An antibody Fv against a TfoX/Sxy family protein

The target was a TfoX/Sxy family protein from Ottowia beijingensis: MTSPLSLLDRIRQRLADVPQVVEKKMFGATAFLVNDKMCINAIERELMVRIDPAQHDELAAREGCSTVVMNGKPYRGYIDVDGAVLETDAALEEWVRRALAYNEKAPVSRKRRKD

The starting antibody Fv was: VH: QVQLVQSGAEVKKPGSSVKVSCKASGYTITSYLTHWVRQAPGQGLEWIGYINPGSGYTEYNQKFKDKATITADESTNTAYMELSSLRSEDTAVYYCARVFLGTGYWGQGTLVTVSS VL: DIQMTQSPSTLSASVGDRVTITCSASSSVSFLHWYQQKPGKAPKLLIYTASKLKSGVPARFSGSGSGTEFTLTISSLQPDDFATYYCHQYSGTIDTFGQGTKVEVK

The two are predicted to dock like this:
């Protein structure tokens, strides 16, 4: 009998073909960076996904989804996705696909930009 | 061992509908998105939409939003696409596909011919 | 809504030629793929993520590019390579194919 794959391992499988993935461990979370930009952040059994802000309102309204709020401030383009709606790998692939699609357009989130 | 087997060719009259099936083997359809793509005679590939078979959620190319309805049946491991209000310009080969990054599995295609 | 434009639309070539096909996107794409299609057959994946060769695809095929400009190259054309080639990108909402490039016998 094999144990079910962890959310982290399921994400790794879906990103296996992506050439520039870096994992950064943080307190309680693992961030997956693609092209040096935050793409998906895994927190226990939930995801924070960076998606096209033009799709934000539609995606945030879905079951198990909400706008990311940090220090009382909502972040457009960032969706929290409850693990309960990620139980099938197709559901996870759908979110990974959205995050990857936006990644090239996404601004670099590092504060060390040079002019 | 991954296979997508589609239903056979159809000849339809204008105004009717058709439902094309796509049976997956070698994997469980709830593990991957299923896409539909069409190719009119002598033309290129056009993406129609996809389904998440576990939730039933669908996305469509705007061009096909009022033409195509994509569904799935987990118990038979089969995806479906229904085309409504058929017109002669809907004559095409219709493919189902499981595509994501380095993965590209395609059904054999289903020719739908719409003629009076 | 990303538009994909391939060039050329048709290319006449001989066995042994170096063949280059380009794909231009209307805005930056994260990942671009190349498919080969022969008449009456489903498309076949050749190159994914711009430059990675699908298993079983001959080494004469290569891909390059990033952002909005991508290239498929066949280093020495073989008889089996006369076909139509499509670039493909996907988004969280929409997949887009280029219009195709037919490579035919000179």
């Amino acid at each position: 009998m094999t144990s079910p794959l962890s959310l982290l391992d399921r994400i790794r499988q879906r990103l296996a073909d992506v050439p520039q993935v870096v994992e950064k461990k943080m307190f309680g979370a693992t961030a997956f960076l693609v092209n040096d930009k935050m793409c998906i952040n895994a927190i226990e059994r939930e995801l924070m996904v960076r998606i096209d802000p033009a799709q934000h309102d539609e995606l945030a309204a879905r079951e198990g989804c909400s706008t990311v709020v940090m220090n009382g401030k909502p972040y457009r383009g960032y969706i929290d996705v409850d693990g309960a709606v990620l139980e099938t790998d197709a559901a996870l692939e759908e979110w990974v696909r959205r995050a990857l699609a936006y990644n090239e357009k996404a601004p670099v989130s590092r504060k060390r930009r040079k002019d | 061992q991954v296979q997508l087997v589609q239903s056979g060719a159809e000849v339809k009259k204008p105004g009717s509908s058709v439902k094309v099936s796509c049976k997956a083997s070698g994997y469980t359809i709830t593990s991957y998105l299923t896409h539909w793509v069409r190719q009119a005679p002598g033309q290129g590939l056009e993406w129609i939409g996809y389904i998440n078979p576990g939730s039933g959620y669908t996305e469509y190319n705007q061009k096909f939003k009022d033409k195509a309805t994509i569904t799935a049946d987990e118990s038979t491991n089969t995806a479906y696409m229904e085309l409504s209000s058929l017109r002669s310009e809907d004559t095409a080969v219709y493919y189902c596909a499981r595509v994501f990054l380095g993965t590209g599995y395609w059904g054999q295609g289903t020719l739908v011919t719409v003629s009076s | 809504d990303i538009q994909m434009t391939q060039s050329p639309s048709t290319l006449s070539a001989s066995v042994g030629d170096r063949v280059t096909i380009t794909c231009s996107a209307s805005s930056s794409v994260s990942f671009l793929h190349w498919y080969q299609q022969k008449p009456g057959k489903a498309p076949k994946l050749l190159i994914y993520t711009a430059s990675k060769l699908k298993s079983g695809v001959p080494a004469r095929f290569s891909g390059s590019g990033s952002g909005t400009e991508f290239t498929l190259t066949i280093s020495s054309l073989q008889p089996d390579d006369f076909a139509t080639y499509y670039c493909h990108q996907y988004s969280g909402t929409i997949d887009t194919f280029g219009q195709g490039t037919k490579v035919e016998v000179k």

All structures and binding outcomes here were computed predictions, and none was measured. HC and LC mark the binder's heavy and light chains, each numbered sequentially; residues without a chain label belong to the target.

The site centered on a helical stretch from Ala90 to Glu104, flanked by loops carrying Asp17 and Arg62. HC Tyr50 and HC Asn52 hydrogen-bonded to Glu94, while Arg97 lay against HC Tyr50, HC Phe100 and LC Tyr90 and formed a salt bridge with LC Asp95.

The first step, HC Thr30Val with LC Tyr90Arg, was expected to weaken the complex greatly. The threonine had rested on Thr88 and the tyrosine on Arg97, but the variant could not be placed reliably. An arginine facing Arg97 may have been repelled, though neither swap was tried alone. The starting design remained the current lead.

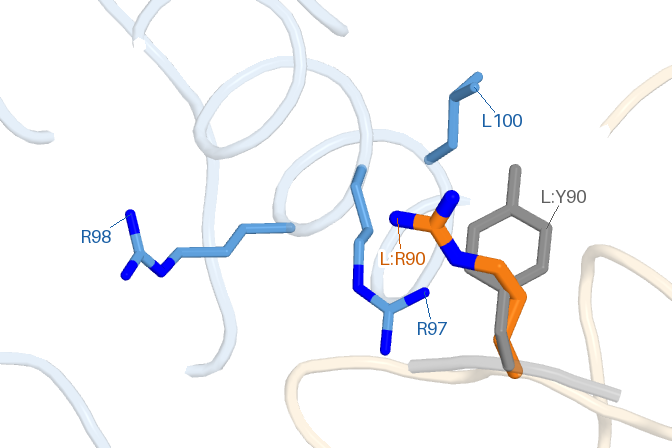
LC Tyr90Arg is overlaid on the earlier pose, with the old side chain gray, the new one orange, and target Arg97, Arg98 and Leu100 blue. Throughout, dashed lines are the polar contacts of just the one model drawn; some don't hold up in repeat predictions, and the text doesn't count them.

HC Glu59Tyr with LC Ser28Lys was predicted to destabilize the complex. The tyrosine traded a salt bridge to Arg62 for a hydrogen bond to Gln55, HC Tyr57 lost its bond to Arg62, and the lysine only grazed Glu104, where serine had packed. Those losses apparently outweighed removing a negative charge near Glu58.

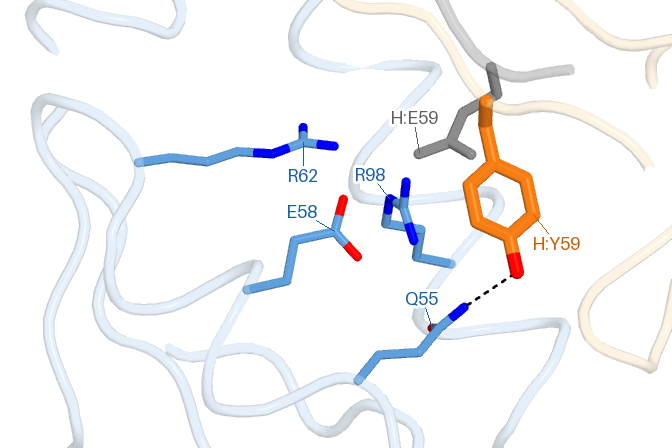
HC Glu59Tyr is shown with target Gln55, Glu58, Arg62 and Arg98.

LC Val29Ile with LC Ser30His made the modelled binding far worse. Isoleucine, like valine, hardly met Glu104. Histidine reached Asn35 but gave up the serine's hydrogen bonds to the backbone of Leu100 and Glu104. Heavy-chain packing on Thr88, Arg97 and Asp17 also slipped, suggesting that the added bulk had shifted the binder.

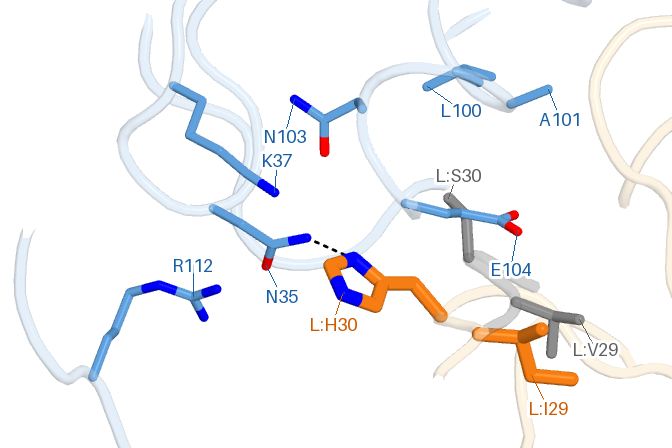
LC Ser30His and LC Val29Ile appear near target Asn35, Leu100 and Glu104.

HC Ser31Asp with LC Tyr90Phe made for a better predicted binder. The aspartate kept the backbone bond to Ala90 and added a backbone hydrogen bond to Arg14, despite lying near Asp89. Phenylalanine stayed against Arg97 and also met Ala101, perhaps fitting that nonpolar spot better without a hydroxyl. Both swaps entered the current lead.

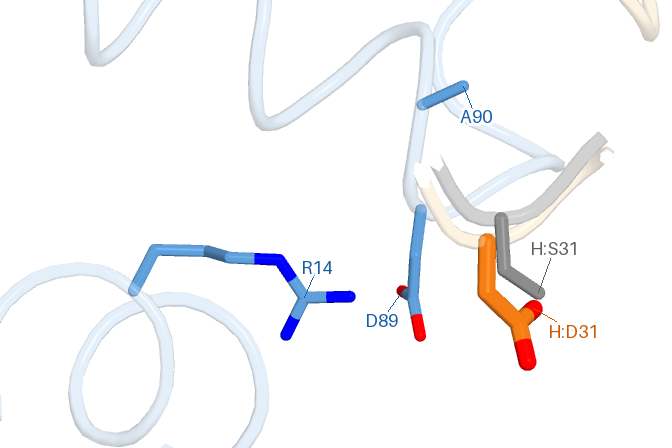
HC Ser31Asp is shown with target Arg14, Asp89 and Ala90.

With HC Thr30Ser and LC Asp95Glu, predicted binding was essentially untouched. Serine loosened the hold on Thr88 and Ala90, while the longer acid preserved the salt bridge to Arg97. Gains and losses elsewhere around Glu94 and Arg97 seemed to cancel, and neither swap was kept.

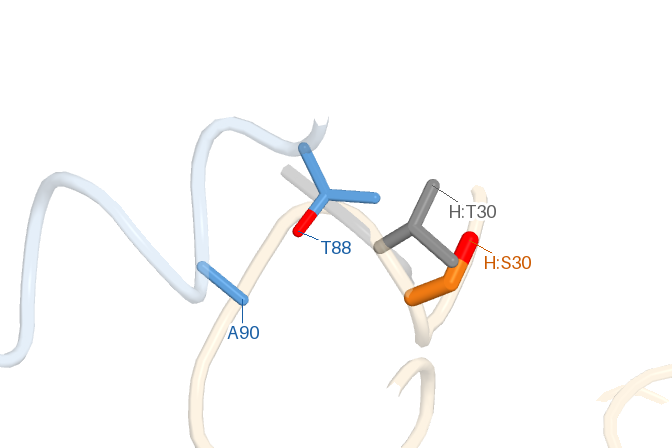
HC Thr30Ser appears beside target Thr88 and Ala90.

The next step, HC Tyr50Gly with LC Tyr48Phe, was expected to weaken the complex. Phenylalanine still lay against Asp17, but glycine surrendered the hydrogen bond to Glu94 and the packing against Glu94 and Arg97. That missing side chain seemed the likelier cause, even though other residues picked up contacts there.

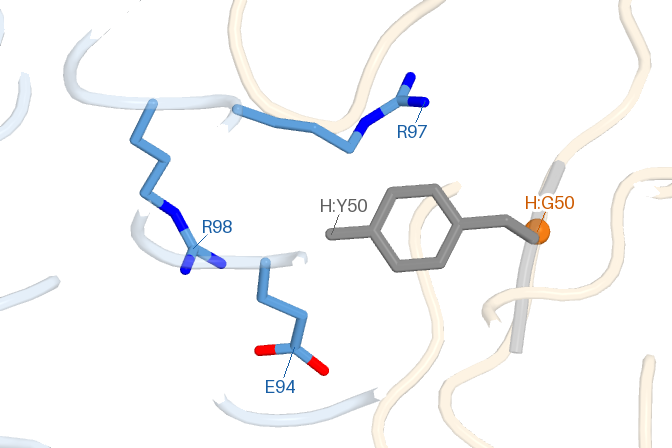
HC Tyr50Gly is shown with target Glu94, Arg97 and Arg98.

HC Leu33Tyr with LC Phe90Gln strongly destabilized the modelled complex, leaving no trustworthy arrangement. The leucine had fitted against Ala90, Glu93 and Glu94, and the phenylalanine against Arg97 and Ala101. Tyrosine may have crowded the helix, while glutamine offered no ring to lie along the arginine.

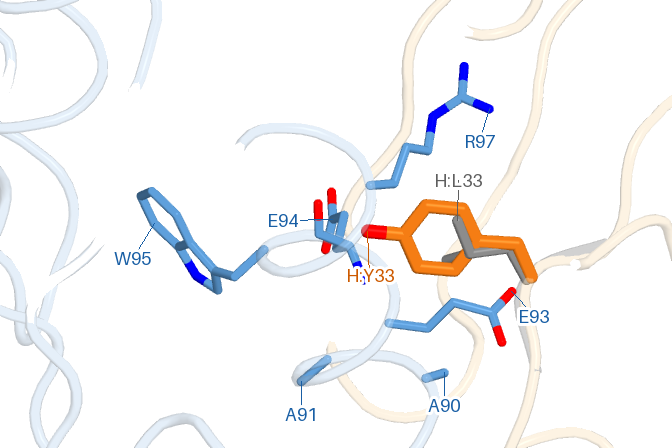
HC Leu33Tyr is overlaid on the earlier pose near target Ala90, Glu93 and Glu94.

HC Thr103Tyr with LC Tyr48Asn was predicted to make the Fv bind far worse. The threonine had only brushed Asp17, whereas the light-chain framework tyrosine had rested against it. With no dependable pose for the variant, lost packing could not be told apart from new crowding.

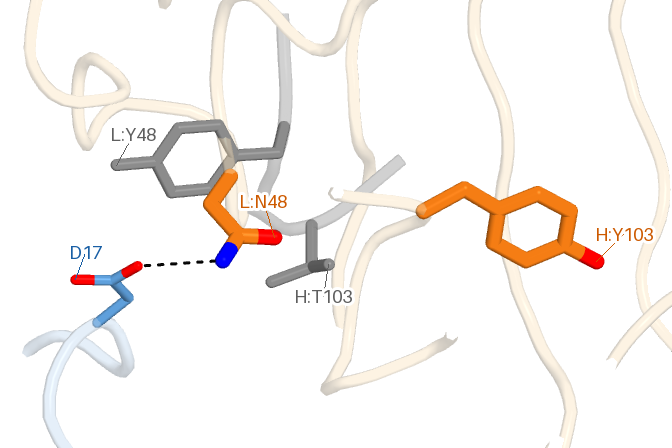
LC Tyr48Asn and HC Thr103Tyr are shown with target Asp17.

HC Phe100Lys with LC Phe31Leu made for a much poorer predicted binder, with no settled placement. The heavy-chain ring had touched Arg14, Glu93 and Arg97, and the light-chain ring had covered Val18 and Leu100. Lysine plausibly suffered between the arginines, and leucine may have covered the hydrophobic patch less well.

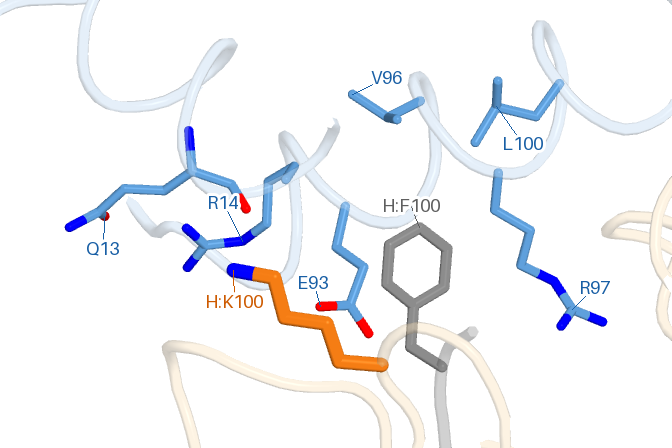
HC Phe100Lys is overlaid on the earlier pose among target Arg14, Glu93 and Arg97.

With HC Tyr32His and HC Tyr57Asn, predicted binding improved. Histidine hydrogen-bonded to Glu93, which its predecessor had scarcely reached, while asparagine largely let go of Arg62 and Glu94. HC Leu33 gained a backbone hydrogen bond to Glu93 and HC Glu59 a salt bridge to Arg98, though LC Ser30 lost its bond to Glu104. The new polar contacts along the helix may have tipped the balance, and both swaps joined the current lead.

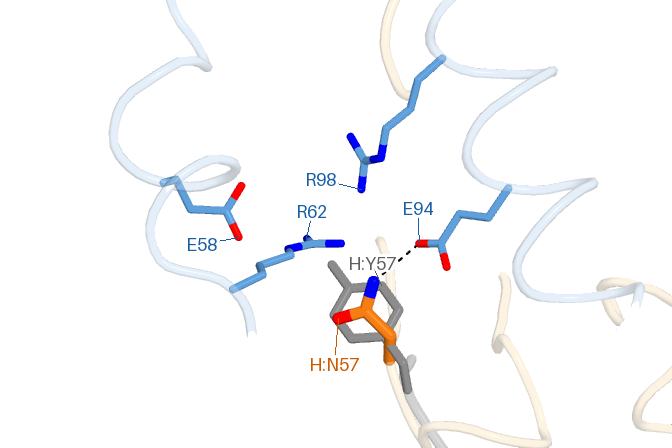
HC Tyr57Asn appears with target Glu58, Arg62, Glu94 and Arg98.

HC Asn52Tyr with LC Ser30Lys was expected to weaken the complex severely. The asparagine had sat against Ala90 and bonded to Glu94, and the serine had bonded to the backbone of Leu100. No reliable pose emerged, possibly because such close approaches left little room for larger side chains.

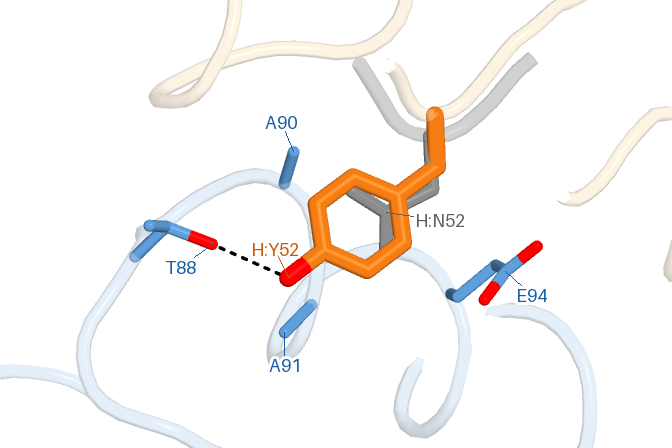
HC Asn52Tyr is shown with target Thr88, Ala90, Ala91 and Glu94.

HC Glu59Tyr with LC Phe31Ile destabilized the computed complex. Tyrosine forfeited the salt bridges to Arg62 and Arg98, and isoleucine lost hold of Val18 and Leu100. Hydrogen bonds from HC Asn52 to Glu94 and HC Gly102 to Asp17 also disappeared. Either swap could have accounted for the decline.

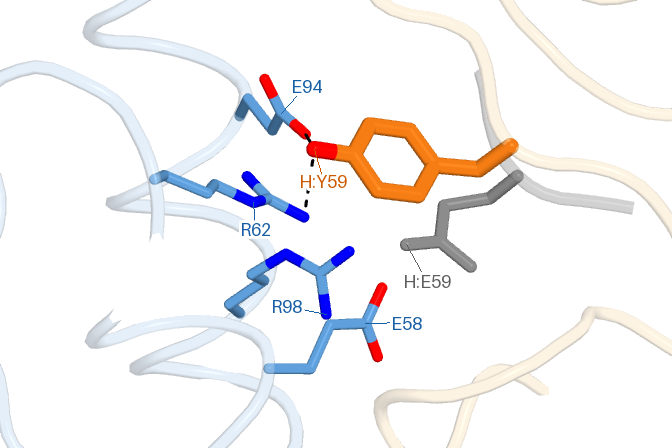
HC Glu59Tyr appears among target Glu58, Arg62, Glu94 and Arg98.

HC Tyr50Asp with LC Gly92Ile made the modelled binding far worse, and the pose became uncertain. An acid replaced the ring that had engaged Glu94 and Arg97, which invited repulsion from the glutamate. The glycine had just skimmed Ala101, where a branched side chain may not have fitted.

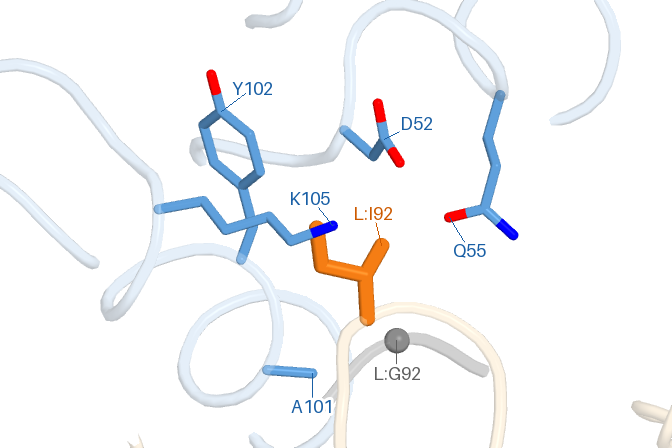
LC Gly92Ile is shown near target Gln55, Ala101, Tyr102 and Lys105.

HC Tyr50Lys with LC Phe90Asp made for a far worse predicted binder, without a credible pose. The new charges looked complementary to Glu94 and Arg97, but they replaced rings that had together covered Glu94, Arg97, Leu100 and Ala101. Charge matching apparently could not substitute for that packing.

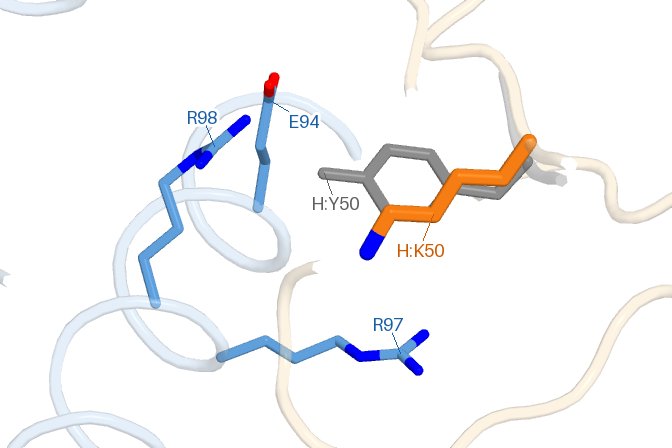
HC Tyr50Lys appears with target Glu94, Arg97 and Arg98.

With HC Val99Ala and LC Ser91Leu, predicted binding was compromised. Both positions made only glancing contact before and after, near Glu93 and Ala101 respectively, so their own contacts explained little. Elsewhere, HC Leu33 lost its backbone bond to Glu93 and LC Thr49 came off Pro19.

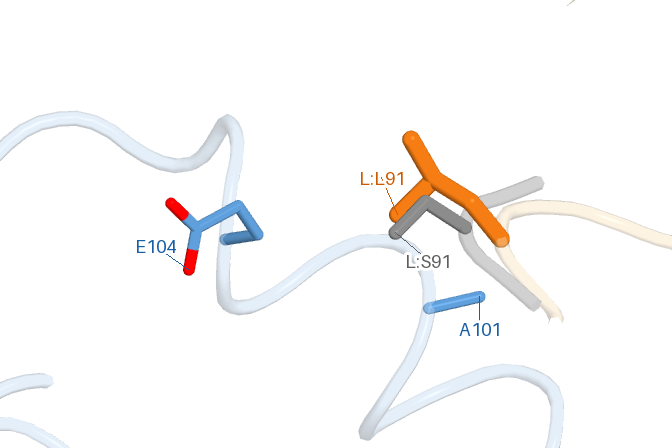
LC Ser91Leu is shown beside target Ala101 and Glu104.

HC Asn52Asp with HC Asn57Tyr was expected to strengthen the complex. The aspartate lay against both Ala90 and Ala91, although its charge now sat near Glu94 in place of a hydrogen bond. The restored tyrosine leaned on Arg62 and bonded to the backbone of Glu63. LC Thr93 settled against Gln55, while HC Glu59 lost its bridge to Arg62. Added packing may have outweighed the electrostatic costs, and both swaps were kept.

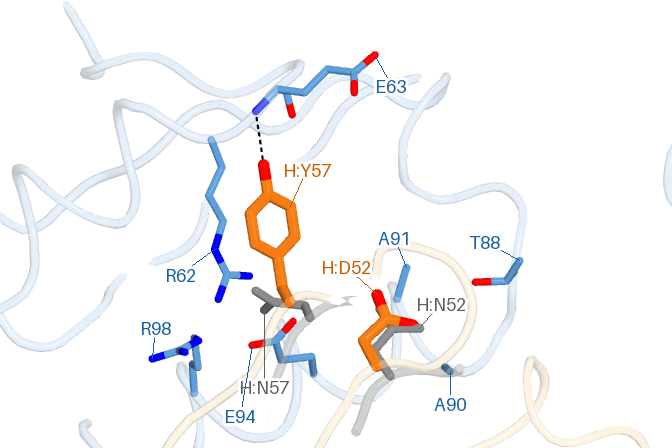
HC Asn52Asp and HC Asn57Tyr appear with target Arg62, Glu63, Ala90, Ala91 and Glu94.

That step gave the best design, predicted to bind far better than the start and modelled with a confident interface. It carried HC Ser31Asp, HC Tyr32His, HC Asn52Asp and LC Tyr90Phe: VH: QVQLVQSGAEVKKPGSSVKVSCKASGYTITDHLTHWVRQAPGQGLEWIGYIDPGSGYTEYNQKFKDKATITADESTNTAYMELSSLRSEDTAVYYCARVFLGTGYWGQGTLVTVSS VL: DIQMTQSPSTLSASVGDRVTITCSASSSVSFLHWYQQKPGKAPKLLIYTASKLKSGVPARFSGSGSGTEFTLTISSLQPDDFATYYCHQFSGTIDTFGQGTKVEVK

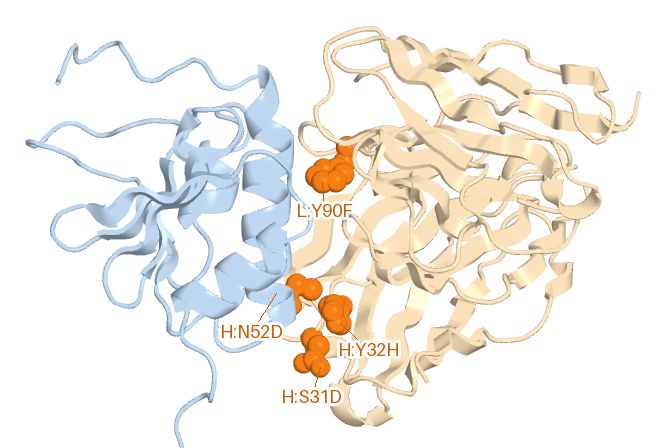
The final complex shows the target in pale blue, the binder in pale orange, and side chains that differ from the start as orange spheres.

Because swaps came in pairs, the lessons for single positions remained inferences. Above all, the predictions favored aromatic rings around Arg97, from HC Tyr50, HC Phe100 and LC Phe90, with an acid of either length at LC 95. They also favored rings on the flank, with LC Phe31 over Val18 and Leu100 and LC Tyr48 against Asp17.

Along the helix, they favored compact side chains: HC Asp31 and HC Asp52 by Ala90, HC His32 bonding to Glu93, HC Leu33 against Glu93 and Glu94, and LC Ser30 by Glu104. An acid at HC 59 suited the nearby arginines, whereas HC 57 stayed ambiguous, since improvements accompanied both removing and restoring its tyrosine. The changes to avoid, by these predictions, were trading the central rings for charged, polar or tiny residues, and adding bulk where the binder already ran close to the helix.